# Nanobody substitutions against a bacterial four helix bundle protein

The target is a four helix bundle protein from bacteria: MSRDHRKLRVFVLADDLVTTIDTITQQFPVTERFGLQSQLRRAAVSVSCNIVEGSARRSTGEYLNFLNIAAGSASEARYLVELSCRLGFLREEA

The starting nanobody, numbered sequentially like the target: QVQLVETGGGLVQTGGSLRLSCKASGRTSIIISMGWFRQAPGKERDFVAKIGKYSGFTTYADSVKGRFTISRDNASNMVYLLMNNLKPEDTAVYYCAAIDIIRFLLFLFDDFDYWGQGTQVTVSS

In silico complex, binder last:
């Protein structure tokens, strides 16, 4: 099946991910600028970049390899978002 | 936990307009995307439109492009679907949906996991 439809949808979601992470981490304490904020933003960008790189590959095997790398970064980002919630850095309503 | 409540459904004549509203409450800060789906009787649920909560990037089903507009107001946690030039085939129950970033990162797929109860839209000839 054509990767063009999947590629367009994944690009939108990847862009949404980076934008969301950038926005919600803006309120992190300055003491976390080079700690948790930096790590979470890096992980989010890694997800998006690997999805974009994989979508540029013509072979299904290469595409799946980049998705596997993206999945690793996504696991890291998911953990860091959950940790940020537990530490009170991501407020759930003022 | 995110709760979604739709309003604005009703009966309208062909060519008419309607605006649906969806209020999100609960853990809304980590919502990555919200959207609208619809289900006509005896048919599968179909994607209508979605909007990135923070990016503002919109996506529409081909069948509604140029007629429907999705928008959001993050201060009030609202998402809207303005439906113009309505046709009988737009008749359906319309559902608001959302996905949070944690669930998105689990699957890396736009699998909407929060749903409203739905609001009926009926377009008469």
């Amino acid at each position: 099946m054509s990767r063009d439809h999947r590629k367009l949808r994944v690009f939108v979601l990847a862009d949404d991910l980076v934008t969301t992470i950038d926005t919600i981490t803006q309120q992190f304490p300055v003491t976390e600028r080079f700690g948790l904020q930096s790590q979470l933003r890096r992980a989010a960008v890694s997800v998006s970049c690997n999805i974009v790189e994989g979508s540029a590959r013509r072979s299904t095997g290469e595409y799946l390899n980049f998705l596997n790398i993206a999945a690793g970064s996504a696991s890291e980002a998911r953990y860091l978002v959950e940790l940020s919630c537990r530490l009170g850095f991501l407020r759930e309503e003022a | 936990q995110v709760q979604l409540v739709e309003t604005g459904g009703g009966l309208v004549q062909t060519g008419g307009s309607l605006r649906l509203s969806c209020k999100a409450s609960g853990r809304t800060s980590i919502i990555i995307s919200m959207g609208w789906f619809r289900q006509a009787p005896g048919k599968e649920r179909d994607f209508v439109a979605k909007i990135g909560k923070y990016s503002g990037f919109t996506t529409y089903a081909d069948s509604v492009k140029g007629r429907f507009t999705i928008s959001r107001d993050n201060a009030s946690n609202m998402v809207y679907l303005l439906m113009n030039n309505l046709k009988p085939e737009d008749t359906a129950v319309y559902y608001c949906a959302a996905i949070d970033i944690i669930r998105f990162l689990l699957f890396l797929f736009d699998d909407f996991d929060y749903w409203g109860q739905g609001t009926q839209v009926t377009v008469s000839s």

All structures and outcomes here come from computer models, and none has been checked in the laboratory.

## F104->Q and D110->P

In the binder's CDR3, F104 rests against target L13 and L17, while D110 grazes L13. What happens with glutamine and proline in their place?

Predicted binding is sharply reduced, and the starting design remains the reference, the best design so far. No reliable complex emerges. Losing a hydrophobic ring or constraining the loop could each be responsible.

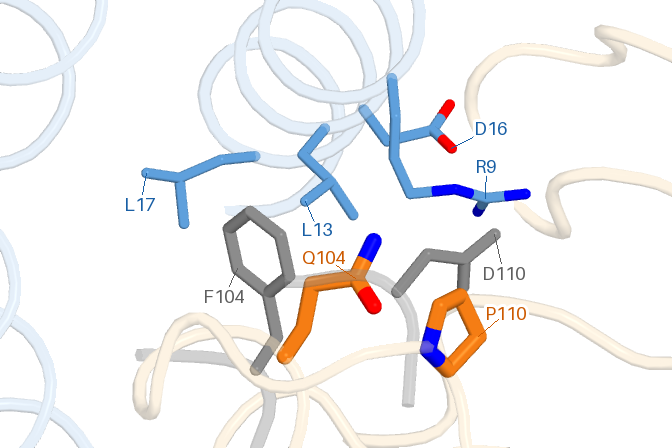
F104->Q and D110->P near target R9, L13, D16 and L17, with old side chains gray, new ones orange and target residues blue. Only one of the repeated predictions is pictured each time, with dashes for its possible hydrogen bonds; a bond that most other predictions lack is treated as absent in the text.

## I32->L

I32 in CDR1 touches target D16. Does moving the branch in its side chain matter?

Predicted binding is improved, and this candidate becomes the reference. L32 keeps D16 and adds target L13, L17 and T20, while binder F104 gains target A14. Branching farther from the backbone probably fits this helix face better.

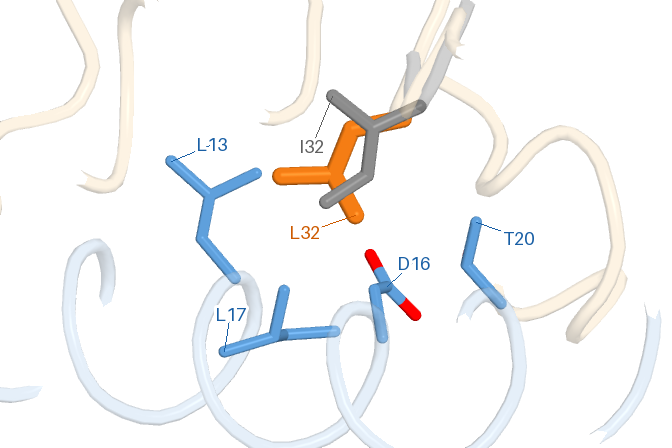
I32->L with target L13, D16, L17 and T20.

## I102->V

I102 in CDR3 lies against target R78, V81 and E82. What does the shorter valine do?

It leaves predicted binding reduced, so the reference stands. V102 has the same partners, but binder L32 loses target L13 and L17. A smaller side chain may support the neighboring packing less well.

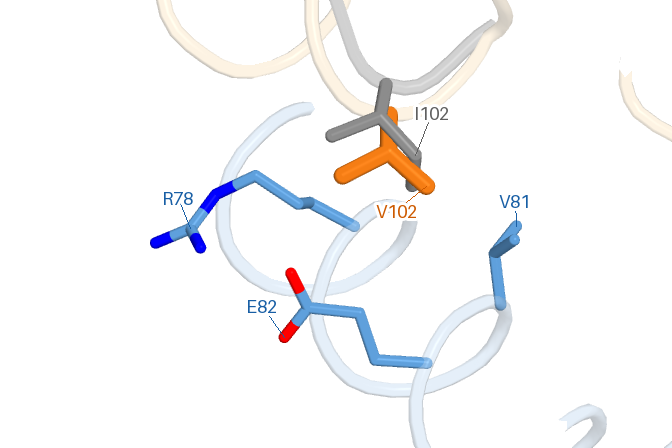
I102->V with target R78, V81 and E82.

## L108->V

L108 in CDR3 covers target A70, A71 and A74. How does valine fare there?

Predicted binding is greatly reduced, and the substitution is dropped. V108 makes no lasting contact, and binder F107 takes over A71 and A74. Alanines offer a low, nonpolar surface that valine may be too short to reach.

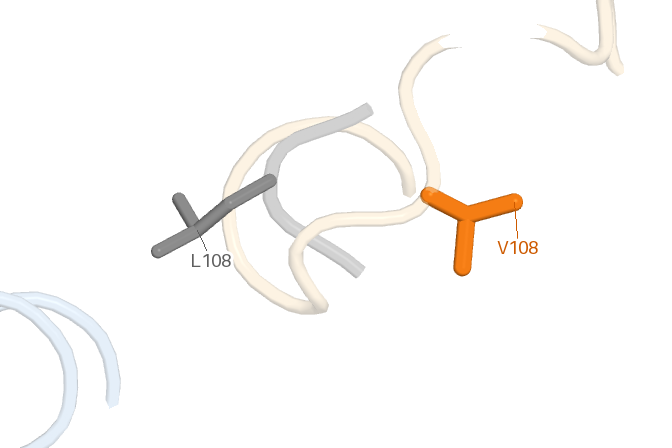
L108->V, with the old binder laid onto the new pose and no target residue near enough to draw.

## S29->Y

S29 in CDR1 hydrogen-bonds to the backbone of target R91. What follows from putting a large ring here?

Predicted binding is essentially unchanged, and S29 stays. Y29 trades the hydrogen bond for packing against target C85, L90, R91 and E92, while binder I101 loses target T20 and I102 loses E82. Gains and losses seem to cancel.

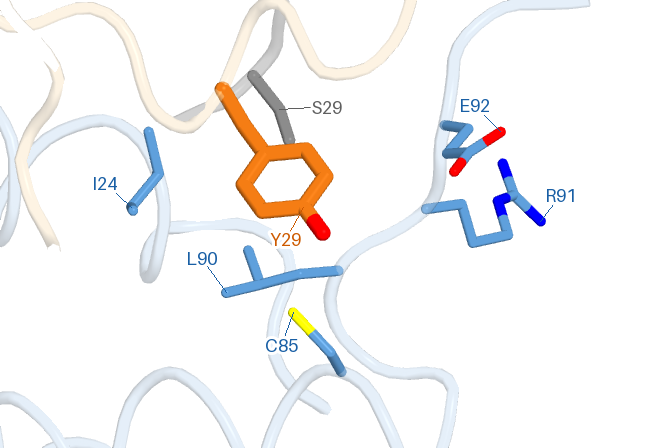
S29->Y with target C85, L90, R91 and E92.

## S29->H, I102->M and L105->I

S29 bonds to target R91, I102 meets target R78, V81 and E82, and L105 in CDR3 sits among target L17, V47, A74, A77 and R78. What if all three change?

The reference is kept, because predicted binding is reduced. The binder shifts: H29 retains the backbone bond and adds target L90, but M102 holds only R78 and I105 only target S75. New salt bridges elsewhere apparently cannot replace the lost hydrophobic packing.

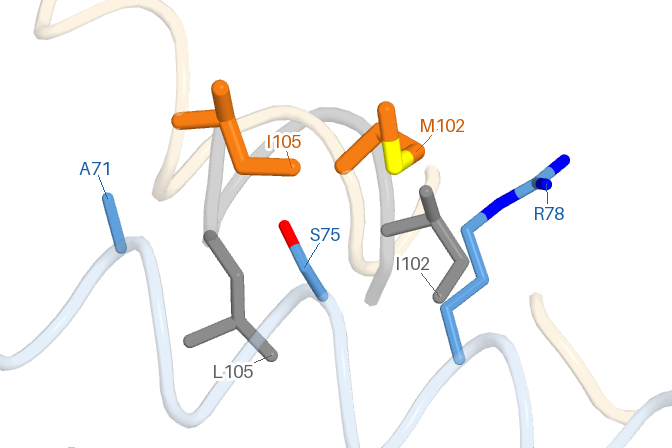
L105->I and I102->M with target A71, S75 and R78, the old binder laid onto the new pose.

## L32->Q, L105->F and F109->Y

L32 lines target L13, D16, L17 and T20, L105 lies between target L17 and A74, and F109 in CDR3 touches target R6. How does this trio respond?

Predicted binding is heavily reduced, with no dependable pose, and none is adopted. Polar glutamine may suit the leucine patch poorly, or F105 may crowd its site; the effects cannot be separated.

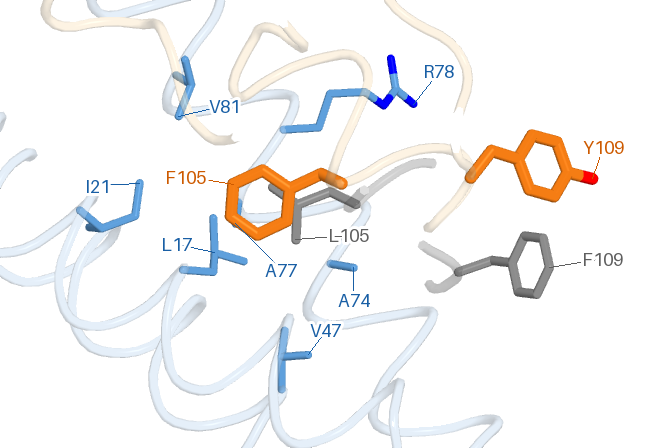
L105->F and F109->Y with target residues including L17, V47, A74 and R78.

## L32->I and Y54->T

L32 spans target L13 to T20, and Y54 in CDR2 lies along target T20, T23 and I24. What do two beta-branched residues do here?

They leave predicted binding much reduced and are discarded. I32 touches only D16 and L17. T54 meets target T19 and hydrogen-bonds to T20, but misses T23 and I24. Isoleucine was already the weaker choice at 32, and losing the ring probably adds to the cost.

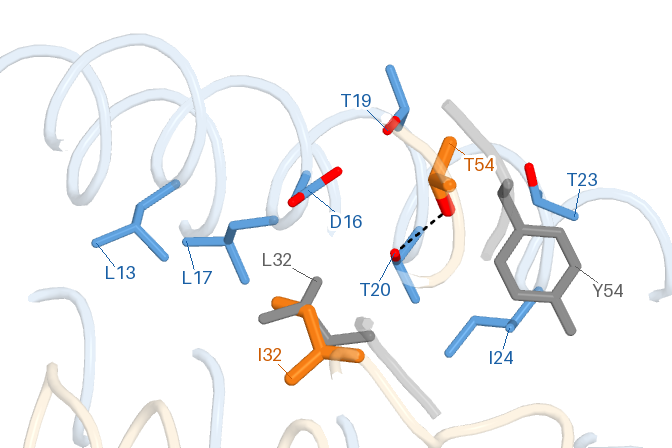
Y54->T and L32->I with target L13, L17, T19, T20, T23 and I24.

## F104->I and L106->D

F104 contacts target V10, L13, A14 and L17, and its CDR3 neighbor L106 leans on target R78. What comes of a smaller hydrophobe and an acid?

Predicted binding is severely reduced, and the reference holds. Aspartate could in principle pair with arginine, but no trustworthy pose appears. Both substitutions remove nonpolar surface, a plausible cause.

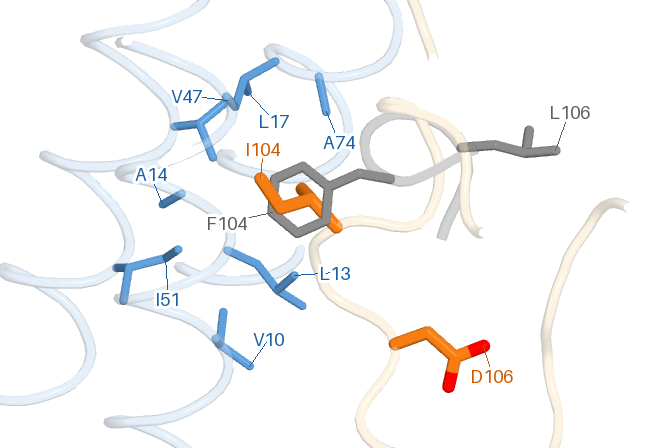
F104->I and L106->D with target residues including V10, L13, A14 and L17.

## S33->E and I102->L

S33 in CDR1 only brushes target L13, while I102 meets target R78, V81 and E82. What do glutamate and leucine bring?

With this pair, predicted binding is improved, and both enter the reference. In a shifted pose, E33 forms a salt bridge with target R9 and packs against L13. L102 keeps R78 and V81 and adds a backbone hydrogen bond to R78. Charge pairing may help, even though binder K50 now brings a positive charge near R9, but neither substitution is isolated.

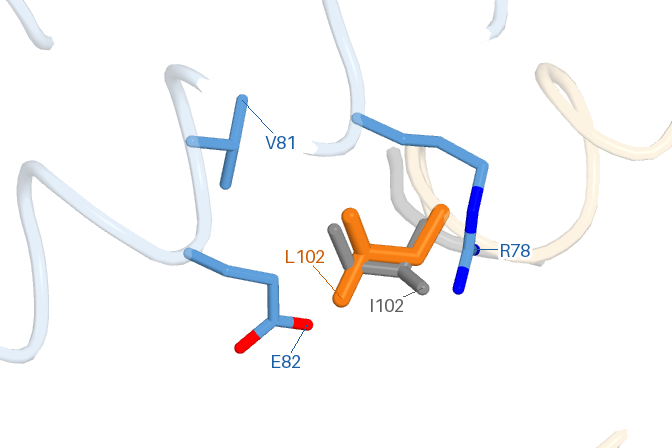
I102->L with target R78, V81 and E82.

## S55->T, L105->I and D110->N

S55 in CDR2 touches target V12 and hydrogen-bonds to D16, L105 sits between target L17 and A74, and D110 now pairs with target R9. How do close chemical relatives perform?

Predicted binding is drastically reduced, so the reference is retained. The model finds no convincing complex. Asparagine gives up the salt bridge, and branching near the backbone at 55 or 105 may disturb the fit.

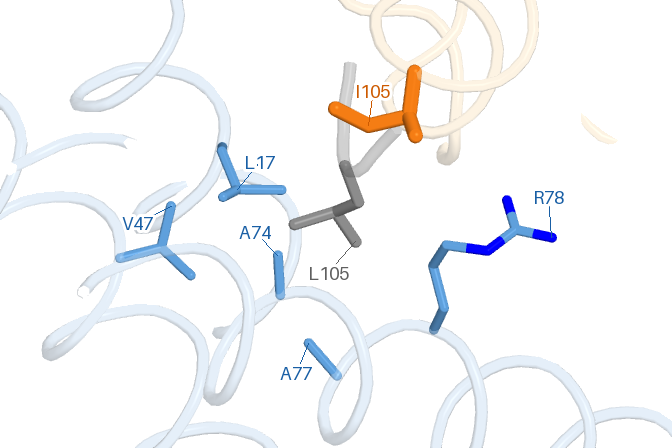
L105->I with target L17, V47, A74, A77 and R78, the variant laid onto the earlier pose.

## G26->R, I30->F and F104->I

In CDR1, G26 shares a backbone hydrogen bond with target E93 and I30 skims target T20 and I24. F104 contacts target L13, A14, L17 and I51. What does redistributing bulk do?

Predicted binding is strongly reduced, and the candidate is set aside. The binder moves, with R26 scarcely reaching E93, F30 resting on I24 and I104 keeping only L13. Binder F57 also loses target H5, L8 and R9. The thinner packing at 104 is a likely contributor.

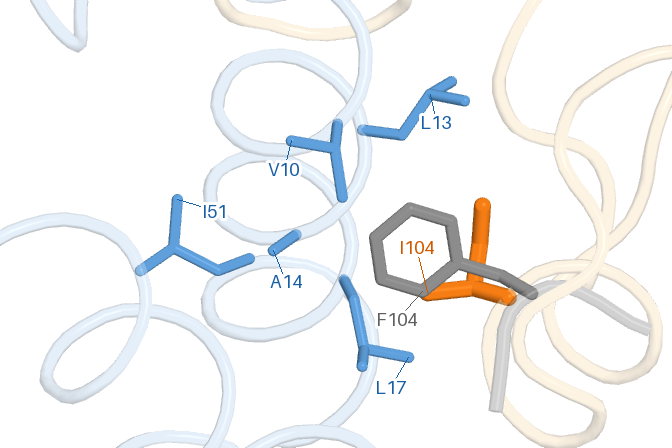
F104->I with target V10, L13, A14, L17 and I51.

## F57->Y

F57 in CDR2 lies against target H5, L8, R9 and V12. Does an added hydroxyl matter?

Predicted binding is about the same, and the reference keeps F57. Y57 loses H5 but retains the rest, suggesting that either ring serves here.

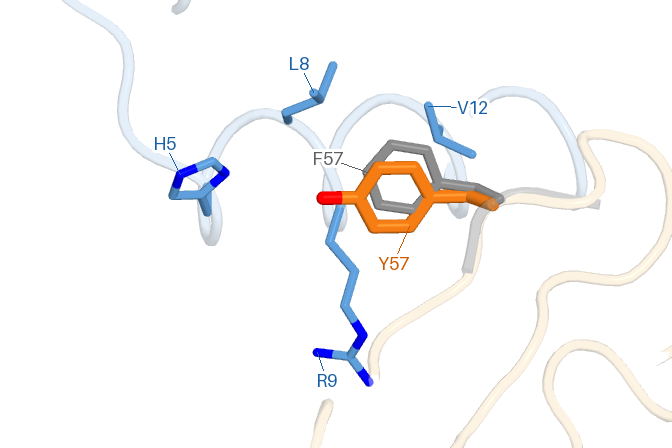
F57->Y with target H5, L8, R9 and V12.

## G52->L, F57->Y and F107->T

G52 in CDR2 hardly reaches target L13 and D16, F57 covers target H5, L8, R9 and V12, and F107 in CDR3 contacts target L67, A70, A71 and A74. What is their joint effect?

Predicted binding is improved, and all three are carried forward. L52 packs against V12 and D16, Y57 keeps only V12, and T107 has no stable partner. Binder T59 gains a hydrogen bond to R9. Leucine may fill space that glycine left empty, though no candidate tests it alone, and the contacts do not explain why losing F107 is tolerated.

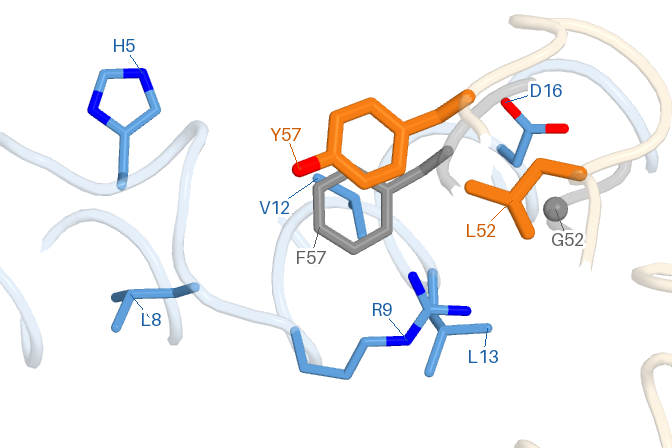
F57->Y and G52->L with target R9, V12, L13 and D16.

## L32->Y, Y57->W and L102->D

L32 touches target L13, D16 and L17, Y57 touches target V12, and L102 lies on target R78 and V81. How do larger rings and an acid compare?

Predicted binding is markedly reduced, and the reference stays. Y32 adds hydrogen bonds to the L13 and L17 backbone, and W57 keeps V12. D102 forms a salt bridge with R78 but loses V81, while binder L52 loses V12. The new polar bonds may not repay the cost of shedding water and disturbing the packing.

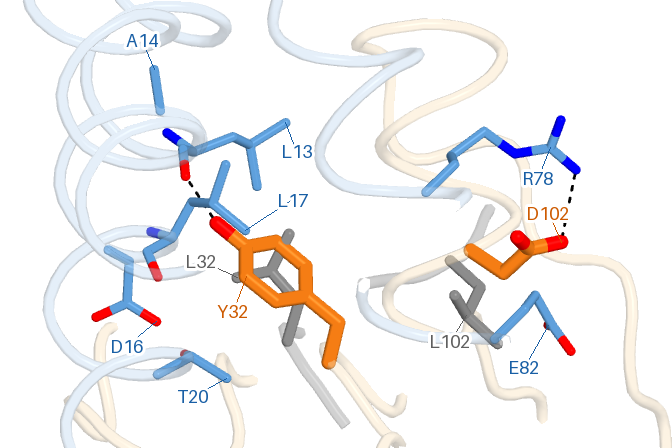
L32->Y and L102->D with target L13, D16, L17, T20 and R78.

## Y57->W, I101->V and F104->H

Y57 meets target V12, I101 in CDR3 meets target L17, T20 and I21, and F104 meets target L13, A14 and L17. What happens when each takes a similar shape?

The candidate is not kept, as predicted binding is far reduced. W57 adds target R9, V101 exchanges L17 and I21 for target V81, and H104 makes no persistent contact. Histidine is probably too polar for this patch, although the shorter valine may also contribute.

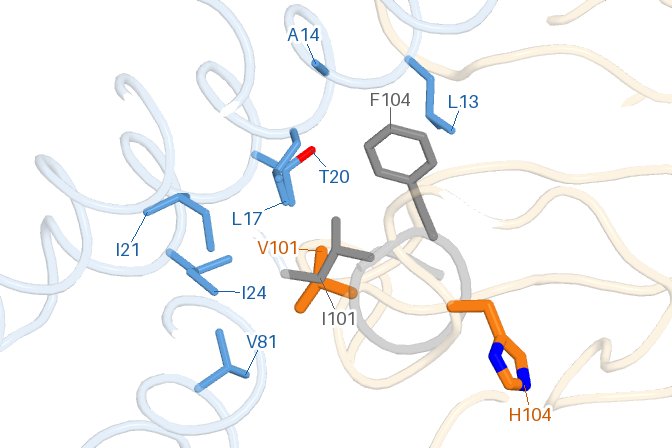
I101->V and F104->H with target L13, A14, L17, T20, I21 and V81.

## E33->Q and L105->H

E33 pairs with target R9, and L105 nestles among target L17, A74, A77 and R78. What do glutamine and histidine do?

Predicted binding is steeply reduced, and neither is retained. Q33 has no steady partner, and H105 merely grazes R78. Losing the salt bridge and the hydrophobic packing could both matter.

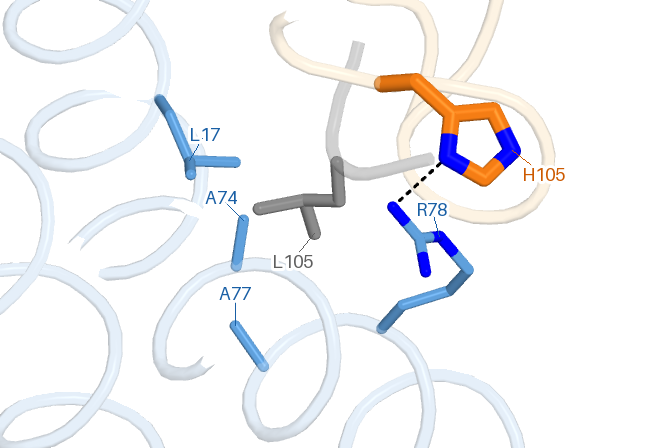
L105->H with target L17, A74, A77 and R78.

## S55->A, F104->W and F109->P

S55 hydrogen-bonds to target D16, F104 covers target L13, A14 and L17, and F109 lightly touches L13. How does this combination fare?

Predicted binding is very much reduced, leaving the reference in place. No credible pose is found. Alanine lacks the hydroxyl, tryptophan may be too large, and proline may distort CDR3.

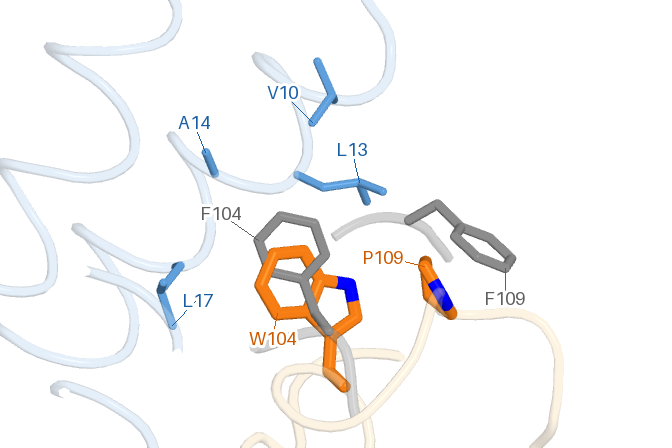
F104->W and F109->P with target V10, L13, A14 and L17.

## What this target wants from a binder

The best design carries I32->L, S33->E, G52->L, F57->Y, I102->L and F107->T. Its interface is confidently modelled, and its predicted binding is greatly improved over the start.

Its sequence: QVQLVETGGGLVQTGGSLRLSCKASGRTSIILEMGWFRQAPGKERDFVAKILKYSGYTTYADSVKGRFTISRDNASNMVYLLMNNLKPEDTAVYYCAAIDILRFLLTLFDDFDYWGQGTQVTVSS

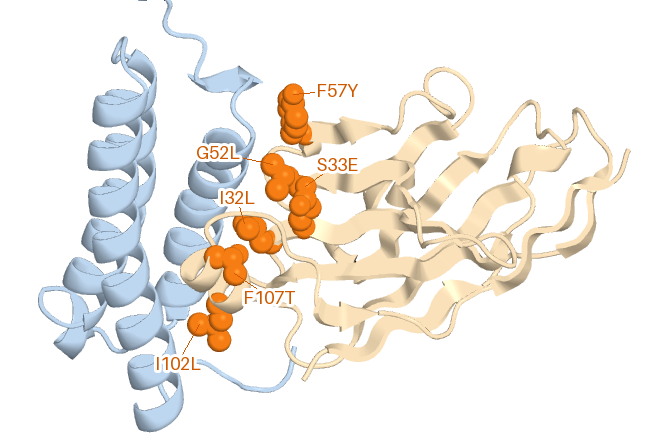
The final complex, with the target pale blue, the binder pale orange and side chains that differ from the start as orange spheres.

The predictions favor well-fitted hydrophobic side chains across the target's helices. Binder L32, I101, F104 and L105 surround target L17, with L102 on target R78 and V81 and L108 on target A70 and A71. Single substitutions support leucine over isoleucine at 32 and argue against valine at 102 or 108. Every candidate replacing F104 or L105 has reduced predicted binding, though always with other changes present.

Around this core, the favored design sets acidic E33 and D110 against target R9, S55 against target D16, and R27 against target E92. Binder L52 and Y57 cover target V12, and Y54 lies along target T19, T20 and T23. Binder position 29 appears to tolerate tyrosine, and 57 accepts phenylalanine or tyrosine.

The models argue against shortening the core side chains, making them polar or trading their packing for a salt bridge. More tentatively, they also disfavor larger rings in the core and proline at binder positions 109 and 110.